Researcher: The target is a ribosomal protein L7ae family protein from Bacillota: MPLSEIKETKNRTVGTKQTLKALQKGKAIKVFIALDAEKRVTDPVVALCKEKNVPVETVDTMAELGKSCGIAVGCACAAIIDPGKEV

The starting binder is this nanobody: DVQLVESGGGLVQPGGSLRLSCAASGFTFSLKTMGWFRQAPGKEREFIGAILIAIDLTYYAVSEKGRFTISRDNSKNTLYLQMNSLRPEDTAVYYCAAMKTSVAGEHGSSYFDYWGQGTLVTVSS

The predicted pose of the binder on its target:
Amino acid sequence: MPLSEIKETKNRTVGTKQTLKALQKGKAIKVFIALDAEKRVTDPVVALCKEKNVPVETVDTMAELGKSCGIAVGCACAAIIDPGKEV
Amino acid sequence: DVQLVESGGGLVQPGGSLRLSCAASGFTFSLKTMGWFRQAPGKEREFIGAILIAIDLTYYAVSEKGRFTISRDNSKNTLYLQMNSLRPEDTAVYYCAAMKTSVAGEHGSSYFDYWGQGTLVTVSS
């Protein structure tokens, strides 16, 4: 189940801005990226995941990712976070 | 039918270089995570590295220290492993593998669903 991890946790970010912030702080432990999102939106997230060695899973559509995060709109990026991790 | 066919293995002297190829068919190459593993005699299969092709994201085993480089050619549906500064301990059967899913950052062989038959690399004087 490719999206079950993010559905099952409250410790997550939803949206590109929150996801980038979590990555910068070293709190993101896995990132999800929708393939139908604009590359200019997702490319900075991918670059930071590579820099920080954070696992990435791709999802076919923003609608699918948004639904898995429990929101009514599409979502380009999301992450699972470790709220106790201080880097 | 999914097929992964490795080639380019052989005998090479210590310090040498070798490029392995993996020709892929039976799936949409540009949408997959593909990687390389190796298995030396008497050892468990060891992850080397992989690429999530759709987003051009490569990642390597924690133990890998930059001697090996993964690349691909989407027009030829081919994955490559460039191996430099080869040592006798690099002697192994090298496997190409692919995931059904599109995940980067996972190292375990259980995440990879399709496997080639392997190509033997022998590093010896």

Modeller: All structures and binding effects discussed here are computed, not measured.

Researcher: Numbering each chain sequentially, the first candidate has A to Q at binder position 54, in CDR2. Is predicted binding worse or better?

Modeller: Worse. The alanine just brushes target L35 and K39, and with glutamine no reliable binding pose emerges. The longer, polar side chain may not fit there. The start remains the working design.

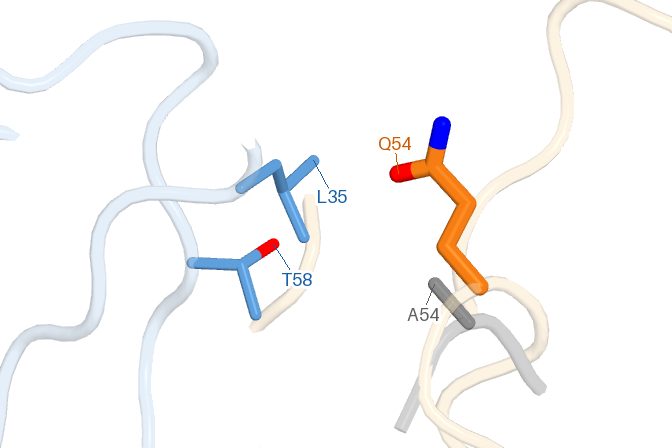
A to Q at position 54, with the old side chain gray, the new one orange, and target L35 and T58 blue. The close-ups each come from a single predicted structure, whose polar contacts are dashed; the discussion ignores those that don't recur across predictions.

Researcher: Is S to F at position 102, in CDR3, expected to increase affinity?

Modeller: No, a decrease is expected. The serine's backbone hydrogen-bonds with target T58, whereas the phenylalanine candidate cannot be placed with confidence. A rigid ring may disturb that close approach.

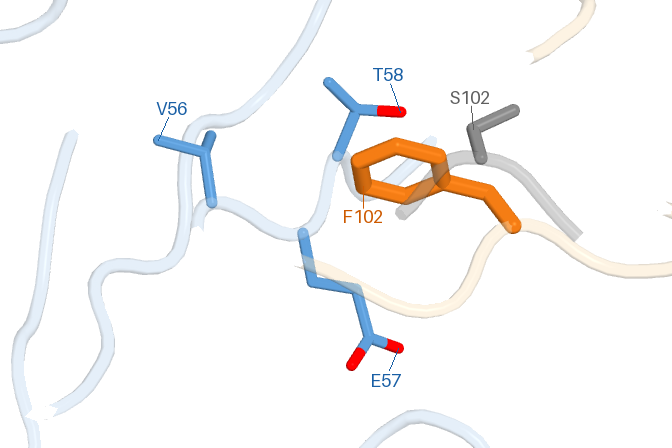
S to F at position 102, overlaid on the earlier design's pose, with target V56, E57 and T58.

Researcher: Is I to T at position 55, in CDR2, tolerated without loss of affinity?

Modeller: No, predicted affinity falls. Isoleucine rests against target V46 and T58, and threonine leaves the pose uncertain. Being smaller and more polar, it probably covers this patch less well.

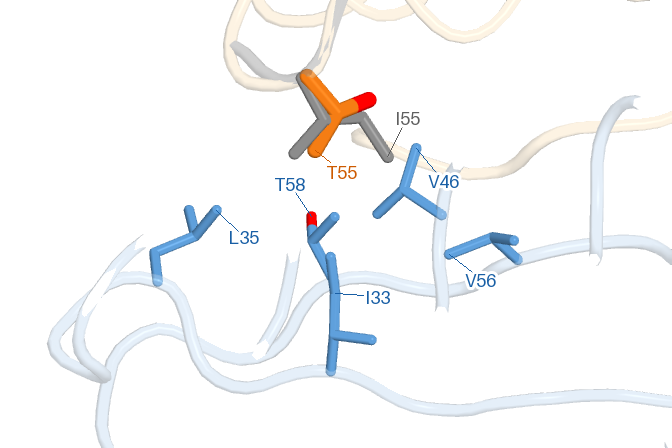
I to T at position 55, with target I33, L35, V46, V56 and T58.

Researcher: Is binding worse or better with I to M at that position?

Modeller: Worse, as modelled. Methionine is hydrophobic, yet gives no dependable pose either. Together, these candidates suggest that packing against target V46 and T58 needs isoleucine's shape as well as its greasiness.

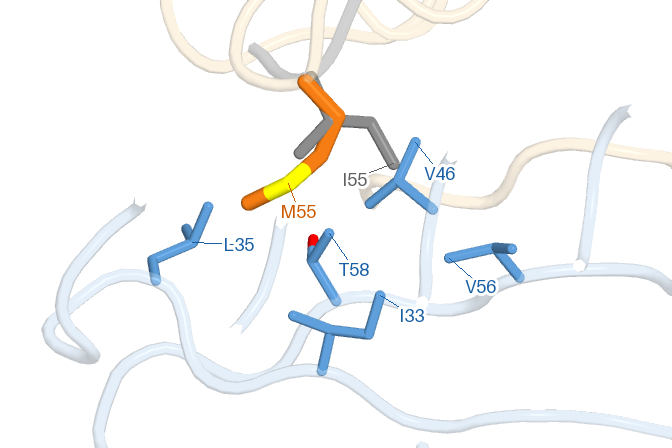
I to M at position 55, with target I33, L35, V46, V56 and T58.

Researcher: Should M to K at position 99, in CDR3, increase affinity?

Modeller: Yes, an increase is expected, and this becomes the working design. Neither residue touches the target consistently, but hydrogen bonds appear elsewhere: from the backbone of binder T58 to target K50, and from binder S102 to the backbone and side chain of target T58. The effect may be indirect, through loop shape, though the contacts do not show how.

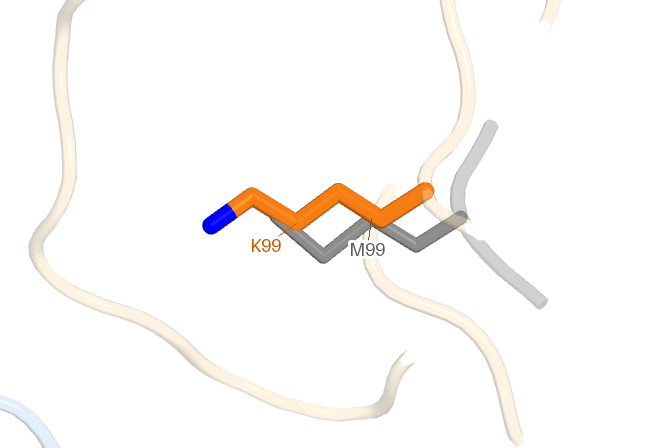
M to K at position 99, with no target residue near enough to draw.

Researcher: Is A to V at position 104, in CDR3, tolerated?

Modeller: Yes, and predicted affinity even improves greatly, so the edit joins K99 in the working design. Both residues make a backbone-to-backbone hydrogen bond with target V56. Elsewhere, binder L52 now packs against V56, and binder Y59 hydrogen-bonds to the backbone of target C49 and lies against target K50, while binder T58 loses its bond to K50. Valine favors extended backbones, so it may steady CDR3 along the target strand and help seat CDR2.

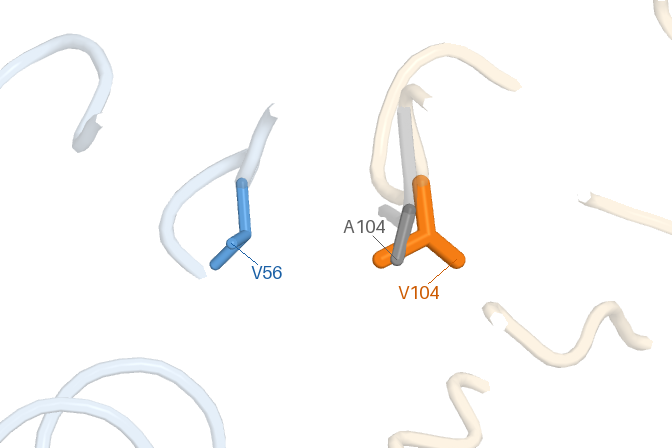
A to V at position 104, with target V56.

Researcher: Is binding worse or better with L to Y at position 52, in CDR2?

Modeller: Far worse, by prediction. Leucine sits against target V56 and T58, and tyrosine yields no convincing complex. Its large ring and hydroxyl probably do not suit that space.

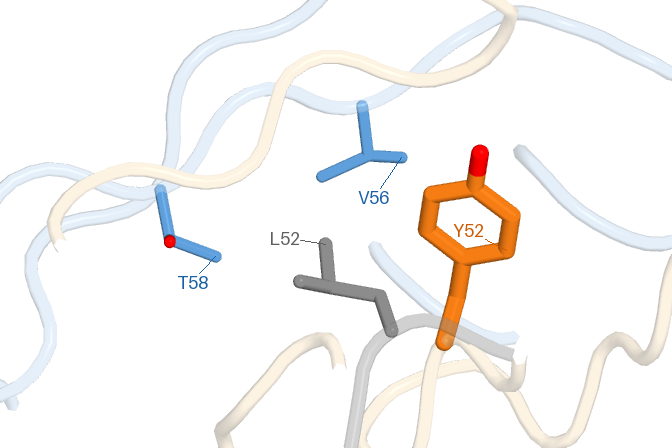
L to Y at position 52, with target V56 and T58.

Researcher: Is V to T at position 103, in CDR3, expected to raise affinity?

Modeller: No, essentially no change is expected. Threonine, similar in shape, keeps valine's packing against target E57 and adds a hydrogen bond to it. That bond may only repay the cost of taking polar groups out of water. The working design keeps valine.

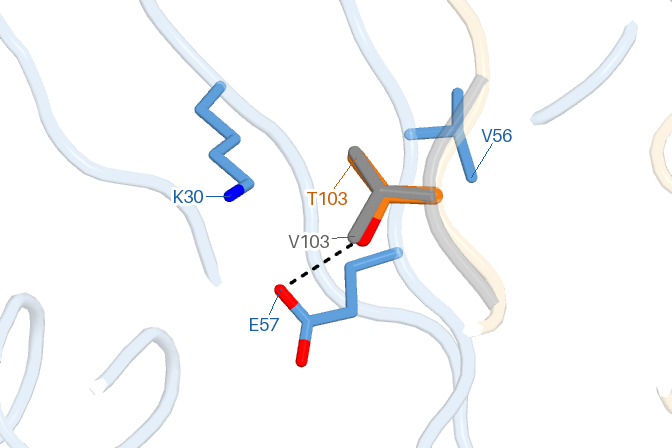
V to T at position 103, with target K30, V56 and E57.

Researcher: Can the binder take L to I at position 52 without losing affinity?

Modeller: No, a large loss is predicted. Isoleucine still contacts target V56 and T58, but binder Y59 no longer rests against target K50. Branching nearer the backbone may shift CDR2, although so modest a contact change does not fully explain the drop.

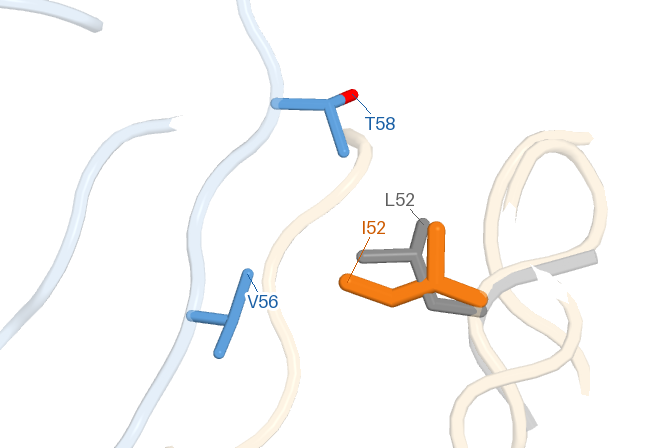
L to I at position 52, with target V56 and T58.

Researcher: Does E to W at position 106, in CDR3, make binding worse or better?

Modeller: Much worse, as computed. Glutamate forms a salt bridge with target K30, though it also lies near the like-charged target E5. With tryptophan there is no reliable pose. Lost charge, added bulk or an altered loop could each contribute.

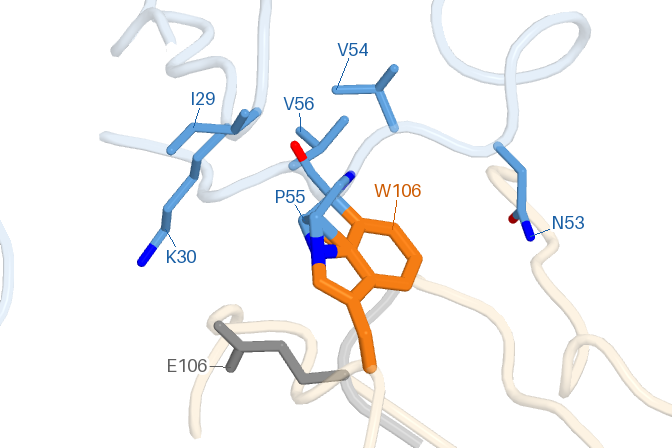
E to W at position 106, with target residues including K30, N53 and P55.

Researcher: Is G to I at position 105, also in CDR3, expected to increase affinity?

Modeller: No, a steep decrease is expected. Glycine only grazes target P55, and the isoleucine candidate has no trustworthy placement. There may be little room for a side chain, or the loop may need glycine's backbone freedom.

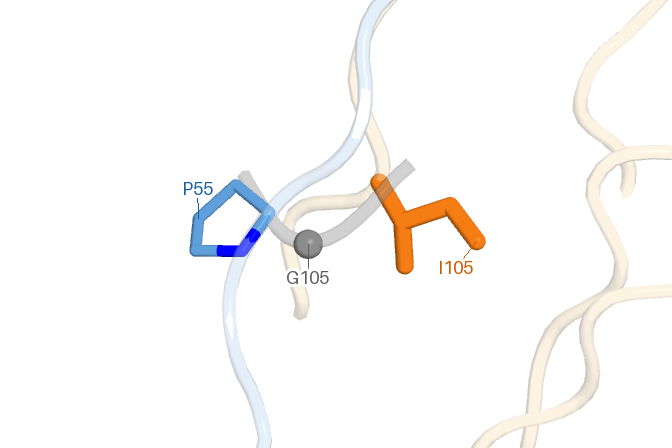
G to I at position 105, with target P55.

Researcher: Is L to D at position 52 tolerated?

Modeller: No, predicted affinity drops sharply. Leucine's packing against target V56 and T58 gives way to an uncertain pose, and burying a charge there is likely costly. With tyrosine and isoleucine also faring badly, the site seems to select for both shape and nonpolar character.

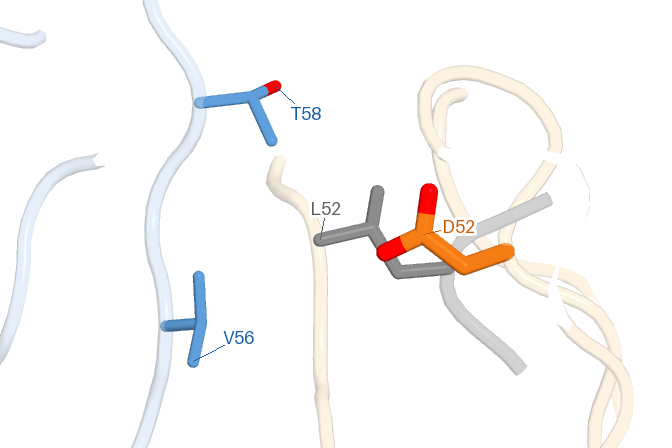
L to D at position 52, with target V56 and T58.

Researcher: Is binding worse or better with E to G at position 106?

Modeller: Far worse in the predictions, with no dependable pose. Glycine removes the side chain that pairs with target K30, and may loosen the loop. Since both a tiny and a large replacement do poorly, bulk alone is unlikely to explain this position.

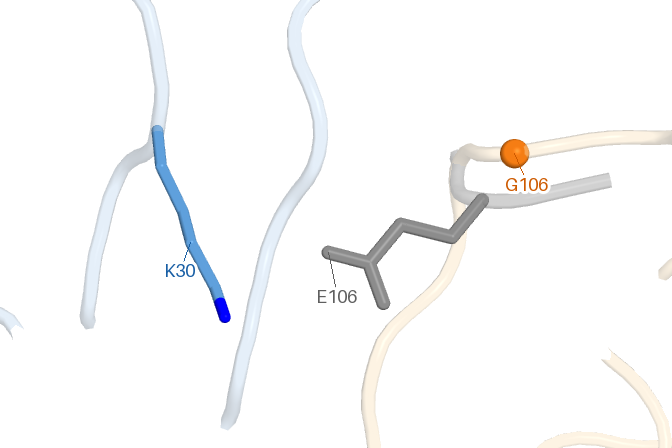
E to G at position 106, with target K30.

Researcher: Should G to Y at position 105 raise affinity?

Modeller: No, a large decrease is expected. Where glycine lightly touches target P55, tyrosine leaves the complex unresolved. This echoes isoleucine and again suggests a need for smallness or flexibility.

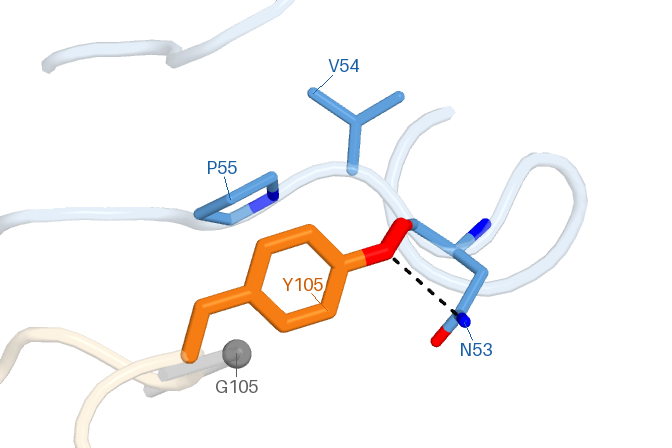
G to Y at position 105, with target N53, V54 and P55.

Researcher: Is S to R at position 102 tolerated without loss of affinity?

Modeller: Yes, and modelled affinity even improves, so arginine enters the working design. The backbone pairing with target T58 survives, while serine's side-chain hydrogen bonds give way to a salt bridge with target D60, in the loop just past the strand. Unlike phenylalanine, arginine is flexible and positive, which probably suits this acidic neighbor. Meanwhile, binder E106 loses both its salt bridge with target K30 and its unfavorable proximity to target E5, so that bridge appears dispensable here.

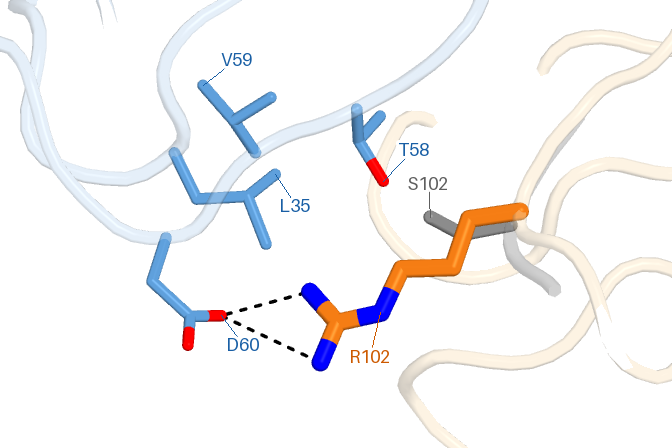
S to R at position 102, with target L35, T58, V59 and D60.

Researcher: Is binding worse or better with L to F at position 57, in CDR2?

Modeller: Far worse, by prediction, so leucine stays. Phenylalanine keeps leucine's contacts with target V46, K50 and V56 and adds C49. However, binder Y59 loses its hydrogen bonds to the backbones of target C49 and V54, along with its packing against K50. The larger ring seems to gain its contact by displacing that tyrosine.

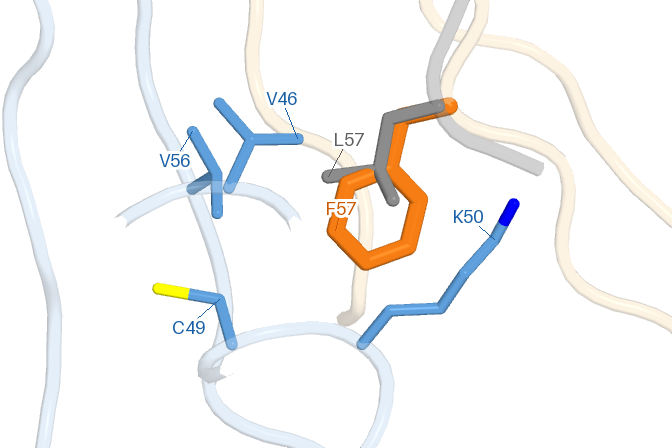
L to F at position 57, with target V46, C49, K50 and V56.

Researcher: Which design comes out best overall?

Modeller: The one combining M to K at position 99, A to V at position 104 and S to R at position 102. It is predicted to bind far better than the start, with a confidently modelled interface. Its sequence is: DVQLVESGGGLVQPGGSLRLSCAASGFTFSLKTMGWFRQAPGKEREFIGAILIAIDLTYYAVSEKGRFTISRDNSKNTLYLQMNSLRPEDTAVYYCAAKKTRVVGEHGSSYFDYWGQGTLVTVSS

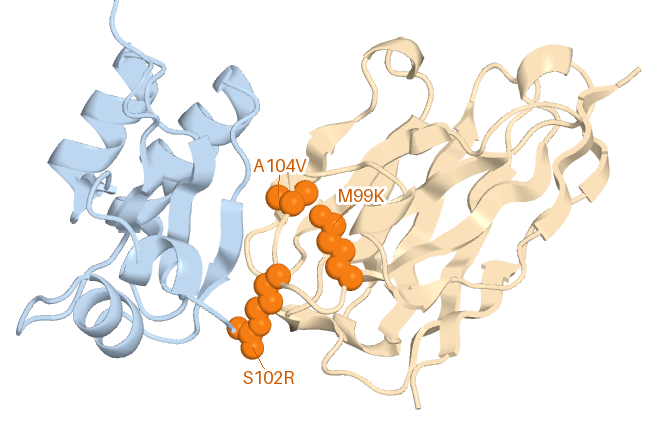
The final complex, with the target pale blue, the binder pale orange and the edited side chains K99, R102 and V104 as orange spheres.

Researcher: What does this target want from a binder?

Modeller: The predictions favor closely fitted nonpolar side chains in CDR2. Binder L52, I55 and L57 cover the patch formed by target V46, V56 and T58, and the small binder A54 sits against target L35. Binder Y59 offers a ring for packing against target K50 and V54, and a hydroxyl for the backbones of C49 and V54.

In CDR3, they favor backbone pairing with the target strand, binder position 102 with target T58 and position 104 with V56. Valine suits 104, and arginine at 102 reaches target D60. Position 103 accepts valine or threonine beside target E57. Glycine is preferred at 105, glutamate at 106, where it ends up against target P55, and lysine at 99 despite having no steady contact.

They disfavor reshaping binder positions 52, 55 and 57, even with other hydrophobic residues, as well as polar replacements at 52, 54 or 55, phenylalanine at 102, bulk at 105, and tryptophan or glycine at 106. An added contact is not enough to improve predicted binding, especially when binder Y59 loses its hold in exchange.